Tuning a minibinder against an anti-sigma regulatory factor

Our starting design was an 82-residue minibinder with three helices, set against an anti-sigma regulatory factor (Ser/Thr protein kinase) from Streptosporangiales. The structures were modeled, so please take every effect on binding as a prediction.

The target: MSDGPRLVDQAFDGGSLQAMRAALEARAVGAGMPEGRTADLVLVVHELATNVILHGSGSGRVIMTADEGMLHVRTADSAAGPPDGAWPVEPGHGLWIARSLSDLYSIVHGPEGTFVTVGFALPLPGPPSSRLTRDDADGSTTLSLTGPLDLAAATDLAAAVRAALTPGHGIVLDLGGVTGWDSSGIAAVVTARLHVGRTPGATIALTGLSEDFRHRLDCLTSAVLHDDDPSR

The starting binder: MEELDEEMRERRKKFIRRQLRKLMAKQREFIKVLKEEYGISKETILKALKIIMDEDEKELMKEVKKDEAYEEYIKFLKKGLR

Folding the sequences together gives this model.
């Protein structure tokens, strides 16, 4: 929960969404957020507020704060939870948009009501956070990635595997430092397995995978490797 | 109440199309490697693309199928798998 100054703190209902959006836009721009990310922030909060109006109590409160390098926006339904606490946390229409566009996302449903908090990073001076390191040992190379495994990091990882790969060599991919991943990350690991599989005597081992990553990777690898090698 | 802002509906459309273009960029290299370097069949590549999608990308595709951009995605797949 951010305790920075409240750049926006206002109630909303179906009649005040435009005013809410204007306030959010003005304060996000004033905080230095680029136009495109400002539009993303406004869209996300609009979707959340619309959920409160259409599927919640009909009114709520939005609070935007700044916390060193991040804008946080909390959208709250104005109703306290019912006394029996039976109000379900609905996977709402548009919540995937908030998850997809924001840099931080949480939803809490409890006796004080439903709160959705999103965070949008302000531009940072300096390089991106992903780092790939290489550590060679007898007959093996460990490639370790920390930070997000996105398209750029996946490209770097694929190139590093190709550079380290020789017949009879072992590759270890240590993904224990990965903070997030997308489909390009899975694709890069699958293609690494393919490259190793076509290199005589070479092996590849994966460590530090989340359960979901490992499961999806195993399903994809099995499908692709069986089709790739009709002589096997 | 449902008609709260035509501008926001247009922003949502632009978001859907932007996310689709990001997905296609990720898929382009994967399709190229599987097809051109490893000779993986079209059917298996299509299966692989479905397996690789995360939950947000699956939700995106539900929205894309309702949008004019779906034709762009179909053309992208046909070109990549030709």
């Amino acid at each position: 929960m951010s305790d920075g100054p409240r750049l926006v703190d206002q109630a909303f209902d179906g009649g005040s969404l435009q005013a809410m959006r204007a306030a959010l836009e003005a304060r996000a721009v004033g905080a230095g957020m680029p136009e495109g990310r400002t539009a993303d922030l406004v869209l996300v909060v609009h979707e959340l507020a619309t959920n409160v109006i259409l599927h919640g109590s009909g009114s709520g409160r939005v609070i935007m704060t700044a916390d060193e390098g991040m804008l946080h926006v909390r959208t709250a339904d104005s109703a306290a939870g019912p006394p029996d606490g039976a109000w379900p946390v609905e996977p709402g229409h548009g919540l995937w948009i908030a998850r997809s566009l924001s840099d931080l996302y949480s939803i809490v449903h409890g006796p004080e009501g439903t709160f959705v908090t999103v965070g949008f990073a302000l531009p940072l001076p300096g390089p991106p956070s992903s780092r790939l390191t290489r550590d060679d040992a007898d007959g093996s190379t460990t490639l370790s990635l920390t930070g997000p495994l996105d398209l750029a990091a996946a490209t770097d990882l694929a190139a590093a595997v190709r550079a380290a790969l020789t017949p009879g060599h072992g590759i270890v991919l240590d993904l224990g430092g990965v903070t997030g991943w997308d489909s390009s990350g899975i694709a890069a690991v699958v293609t690494a397995r393919l490259h190793v599989g076509r290199t005589p005597g070479a092996t590849i081992a994966l460590t530090g995978l989340s359960e979901d990553f490992r499961h999806r990777l195993d399903c994809l690898t099995s499908a692709v490797l069986h089709d790739d090698d009709p002589s096997r | 109440m449902e008609e709260l802002d035509e501008e926001m509906r247009e922003r949502r459309k632009k978001f859907i199309r932007r996310q689709l273009r990001k997905l296609m960029a990720k898929q382009r290299e994967f399709i190229k490697v599987l097809k051109e370097e490893y000779g993986i069949s079209k059917e298996t590549i299509l299966k692989a693309l479905k397996i690789i999608m995360d939950e947000d990308e699956k939700e995106l595709m539900k929205e894309v199928k309702k949008d004019e951009a779906y034709e762009e995605y179909i053309k992208f797949l046909k070109k990549g798998l030709r």

The binder's long first helix spanned two regions of the target. Its M8 and F15 rested around target H46 and W96, while its F30, V33 and Y38 followed the target helix from A187 to R198. The second helix lay against target L220, and the third reached W96 and S183. Each mutant was built on the best design so far, the incumbent, and compared with it.

With M53->F + D54->H, the predicted verdict for binding was no change. Binder M53 had hydrogen-bonded to target R216 through its backbone, and D54 had only grazed that arginine. The mutant could not be placed reliably, so the roles of the new rings were unknown.

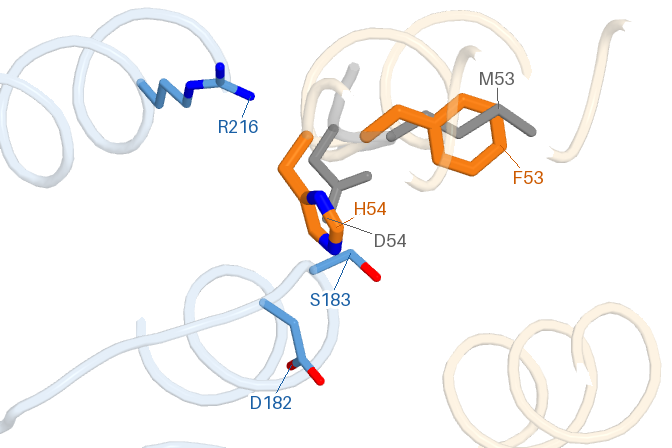
M53->F + D54->H near target D182, S183 and R216, with old side chains gray, new ones orange and target residues blue. Each close-up shows one of several predicted models, with close polar atoms joined by dashes; the discussion ignores those that don't recur across predictions.

K26->R: predicted binding held steady. The binder's lysine had lain against target D182 and S184, forming a salt bridge with the aspartate. Arginine kept the positive charge, but its position was uncertain, and the starting design stayed.

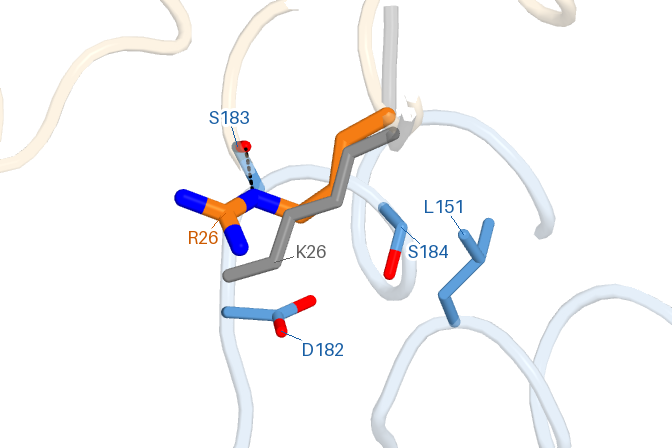
K26->R beside target L151, D182, S183 and S184.

Introduced into the binder, I51->A + E57->D left predicted affinity about the same. Alanine still touched target L220, as isoleucine had, while the shorter aspartate lost the glutamate's hydrogen bond to target S183. Neither was kept.

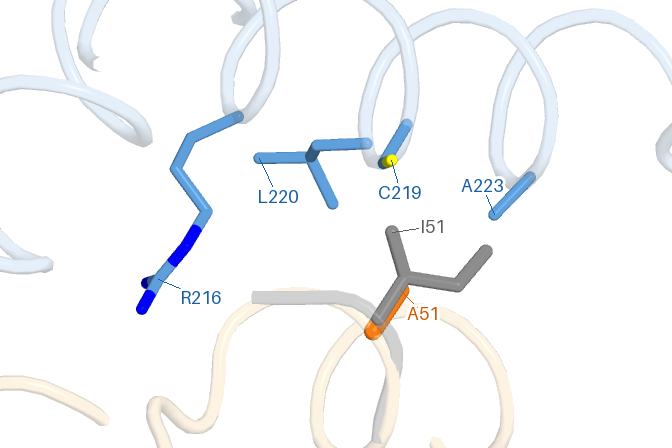
I51->A beside target R216, C219, L220 and A223.

For E3->Y, the computed verdict was no change. The binder's glutamate had no lasting partner, whereas tyrosine nestled against target G14, L17, I53 and L54 and made a backbone hydrogen bond to H46. The contacts did not explain why this brought no gain.

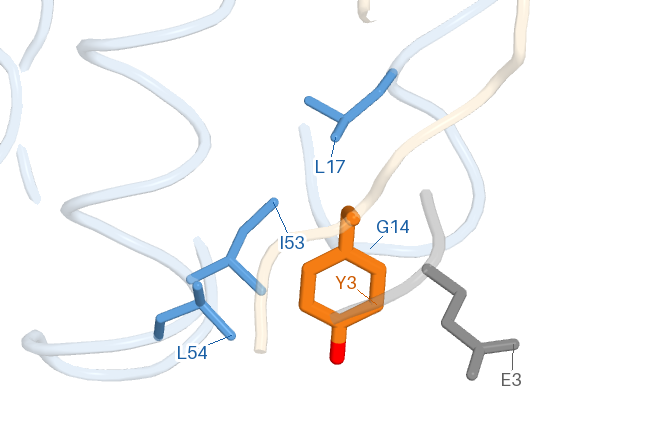
E3->Y among target G14, L17, I53 and L54.

K26->R + D54->N: predicted binding improved greatly, and this became the incumbent. Binder R26 kept the salt bridge to target D182 and also reached L151. N54, where aspartate had merely brushed target R216, now lay against target W181 and hydrogen-bonded to its backbone. Binder I51 and E55 also engaged R216. Since arginine alone had changed little, the gain probably came from asparagine or the pairing. A neutral amide can donate a hydrogen bond, and may suit the neighborhood of acidic D182 better than another acid.

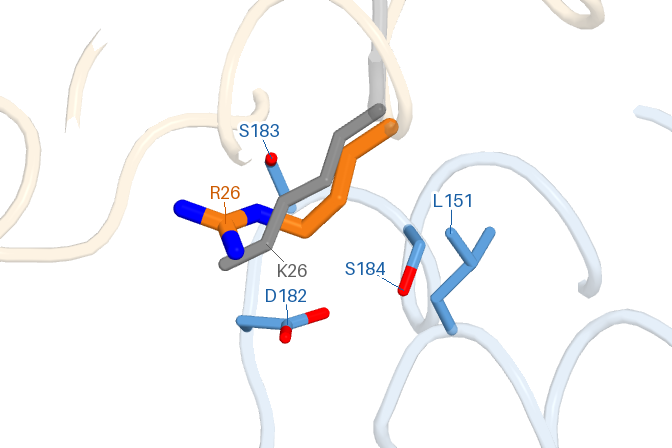
K26->R with target L151, D182, S183 and S184.

M8->F + D56->H gave better predicted affinity, and both were carried forward. Binder M8 had touched target R21, V42 and H46, while phenylalanine in this model touched only H46. Histidine replaced the aspartate's salt bridge to target R99 with a hydrogen bond and packing, and added a backbone hydrogen bond to W96. Binder I16 and E59 lost contacts, and neither substitution could be credited alone.

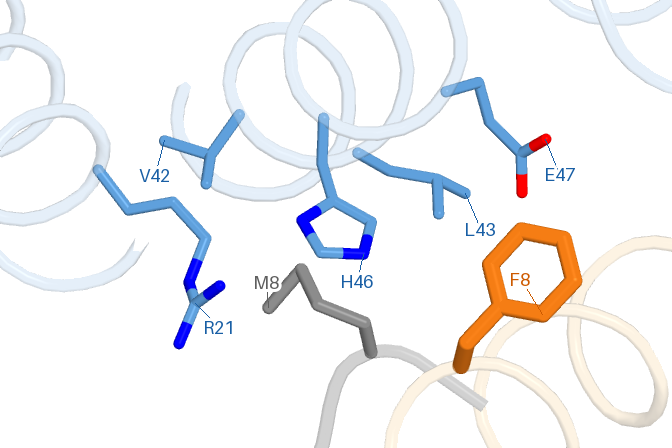
M8->F near target R21, V42, L43, H46 and E47.

With L4->W + R12->Y + R26->A, the predicted verdict was impairment. Tryptophan settled against target R21 and hydrogen-bonded to H46, where leucine had hardly reached R21. Tyrosine lay on target I97, giving up the arginine's hydrogen bond to H93. Alanine touched only target S184, losing L151 and the D182 salt bridge. Those lost polar links may have outweighed the new packing, and the incumbent stayed.

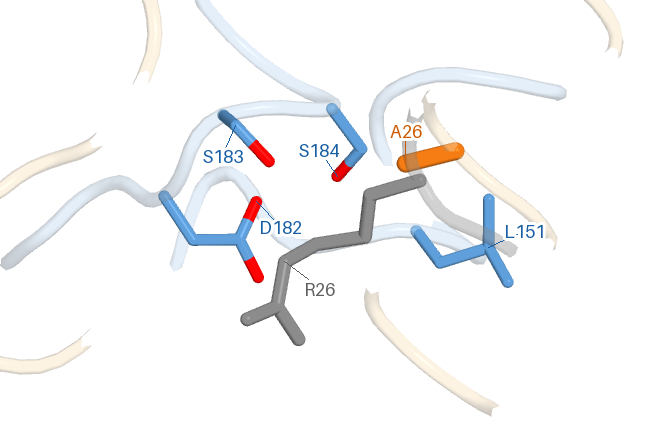
R26->A beside target L151, D182, S183 and S184.

I52->A: predicted binding improved, giving a new incumbent. The binder's isoleucine had touched target S183, I186 and L220, and alanine kept only S183. Meanwhile, binder F30 gained contact with L220, and binder S41 lost its hydrogen bonds to target D227. Perhaps the smaller side chain let its neighbors settle more comfortably.

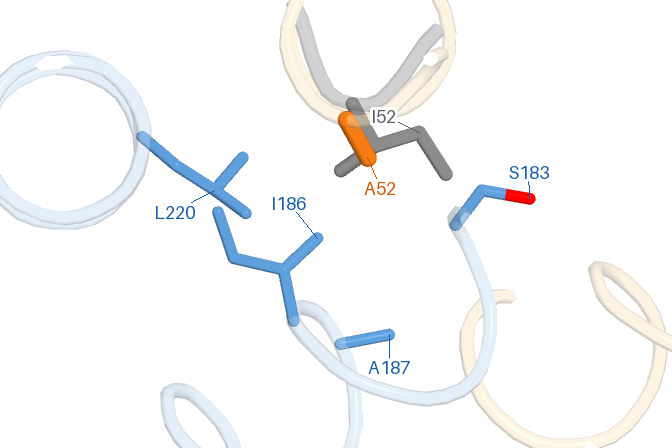
I52->A near target S183, I186, A187 and L220.

I51->K + E57->Q left predicted affinity severely compromised, and was discarded. Binder I51 had rested on target C219 and L220, and E57 had hydrogen-bonded to target S183, including its backbone. No dependable arrangement emerged for the mutant. A charge on that hydrophobic patch could be costly, as could replacing the carboxylate at S183.

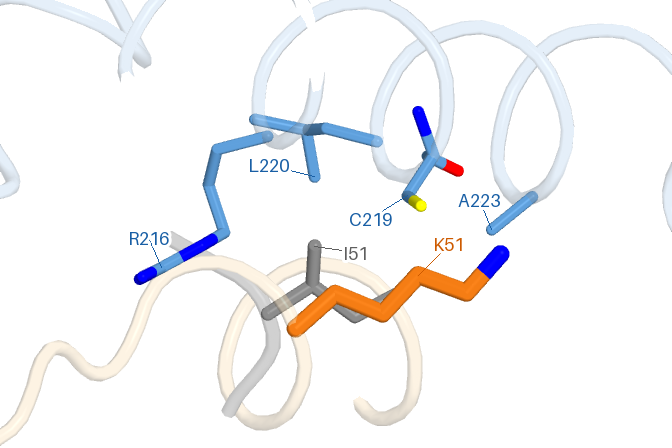
I51->K, laid onto the earlier design's pose, near target R216, C219, L220 and A223.

For S41->N + E57->T + E59->D, the computed verdict was severe impairment. In the incumbent, S41 had no regular partner, E57 held target S183, and E59 formed a salt bridge with target R99. The mutant's placement was doubtful, but the shorter side chains at 57 and 59 may have fallen short of those partners.

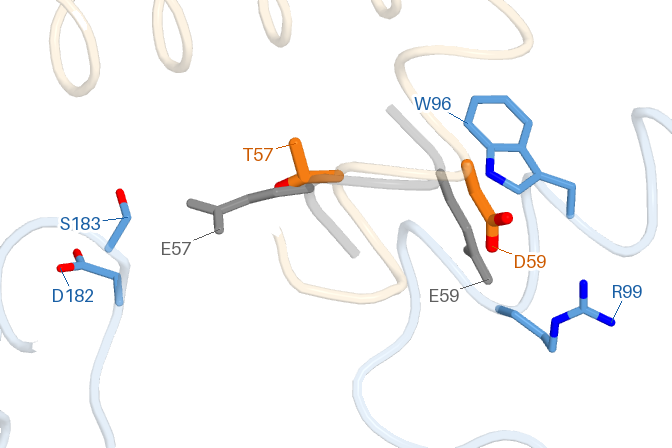
E57->T + E59->D near target W96, R99, D182 and S183.

F8->Y + A52->H + N54->Y: predicted binding deteriorated sharply, again without a trustworthy model. In the incumbent, F8 fitted among target R21, V42, L43 and H46, A52 touched S183, and N54 bonded to the W181 backbone. All three replacements were larger, so crowding was plausible, as was the loss of the asparagine's bond.

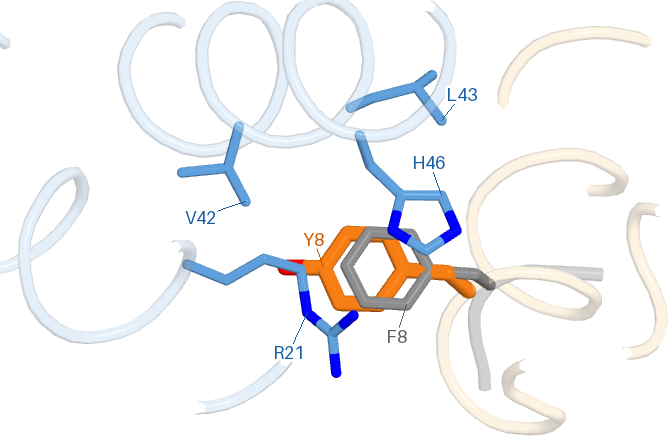
F8->Y near target R21, V42, L43 and H46.

E37->D + E57->D gave much weaker predicted affinity. Each acid kept its charge but lost one carbon of reach. Binder D37 lost the salt bridge to target R162 and the backbone bond to R198, while D57 scarcely met target S183. Shortening 57 had been tolerated earlier alongside I51->A, so either 37 mattered more or 57 had grown important as the interface changed. The incumbent stayed.

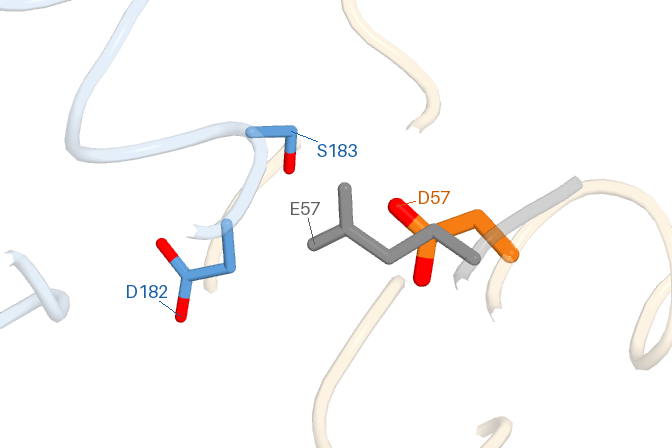
E57->D beside target D182 and S183.

With F8->M + I51->L, the predicted verdict was no change, and neither was kept. Methionine covered the same target residues as phenylalanine. Leucine retained target L220 but lost C219 and the backbone bond to R216. Both sites seemed to accept a similar hydrophobic side chain, hinting that H56 may have driven the earlier gain alongside F8.

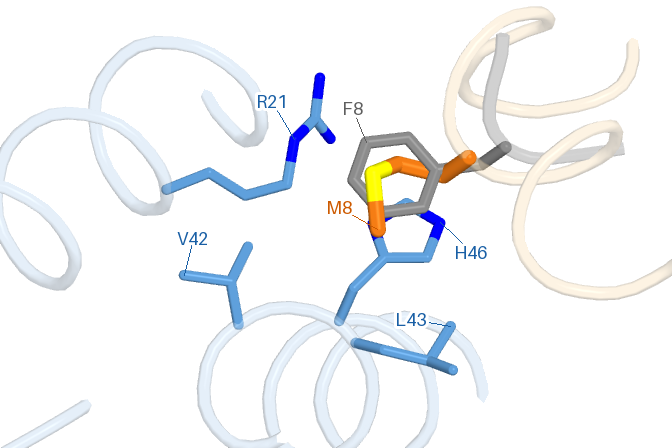
F8->M among target R21, V42, L43 and H46.

K32->R + E55->P + K58->Q: predicted binding improved, and this became the incumbent. Glutamine removed a binder positive charge near target R216, plausibly easing repulsion. Yet R32 brought one near target R162, where lysine had made no lasting contact. Neither glutamate nor proline at 55 held the target, though proline may have stiffened the start of the third helix. Binder Y38 gained a hydrogen bond to target R198, and binder E37 lost its backbone bond there. The credit could not be divided.

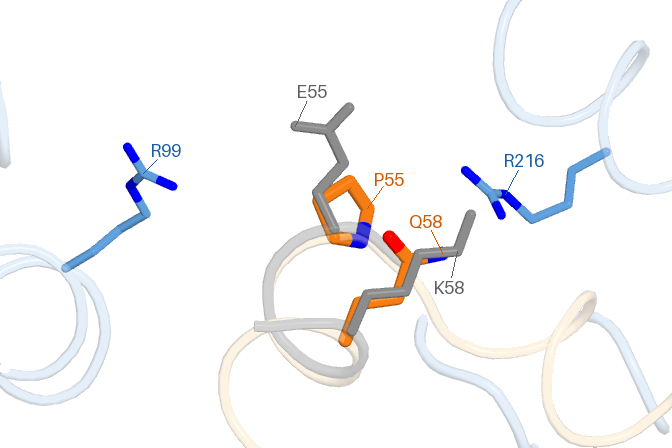
E55->P + K58->Q near target R99 and R216.

F30->Q + Y38->L left predicted affinity badly compromised, and was rejected. Binder F30 had covered target A187, V190, T191 and L220. Glutamine kept A187 but turned toward S183 and S184, hydrogen-bonding to the former. Leucine still lay against target L194, H195 and R198, but kept only a backbone bond to R198 from the tyrosine's hydrogen-bond network. Losing the nonpolar cover, that network, or both probably explained the drop.

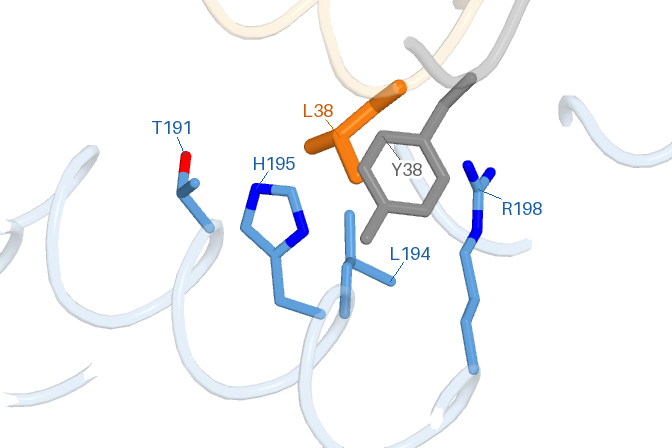
Y38->L beside target T191, L194, H195 and R198.

The best design overall therefore carried M8->F + K26->R + K32->R + I52->A + D54->N + E55->P + D56->H + K58->Q. It was predicted to bind far better than the start, with a confidently modeled interface.

Its sequence: MEELDEEFRERRKKFIRRQLRKLMARQREFIRVLKEEYGISKETILKALKIAMNPHEQELMKEVKKDEAYEEYIKFLKKGLR

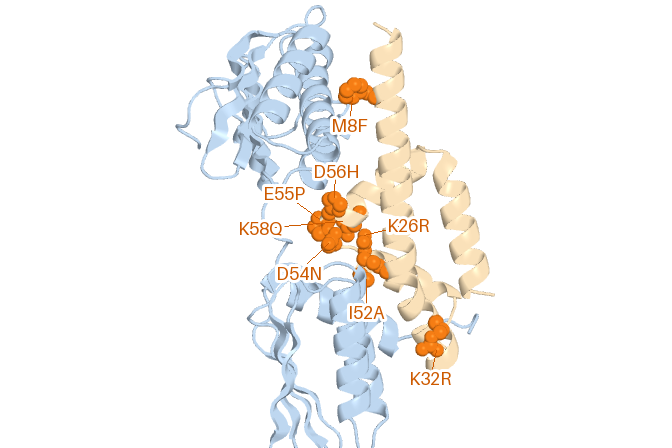
The whole final complex, with the target pale blue, the binder pale orange and side chains that differ from the start as orange spheres.

So what did this target want? The predictions favored hydrophobic binder residues at 8, against target V42 and L43, and at 51, against L220. They favored phenylalanine at 30 over the V190 patch and tyrosine at 38 beside H195 and R198. Binder F15, I16 and L60 covered target W96, though they were never varied.

Among polar contacts, they favored a positive side chain at 26 for target D182, asparagine at 54 for the W181 backbone, histidine at 56 near W96, and full-length glutamates at 37 and 57 to reach target R162 and S183. They argued against bulk at 52, a charge at 51, shortening those glutamates together, and giving up both rings at 30 and 38. Most of these preferences were inferred from combined substitutions, while the benefit of a small residue at 52 was predicted in isolation.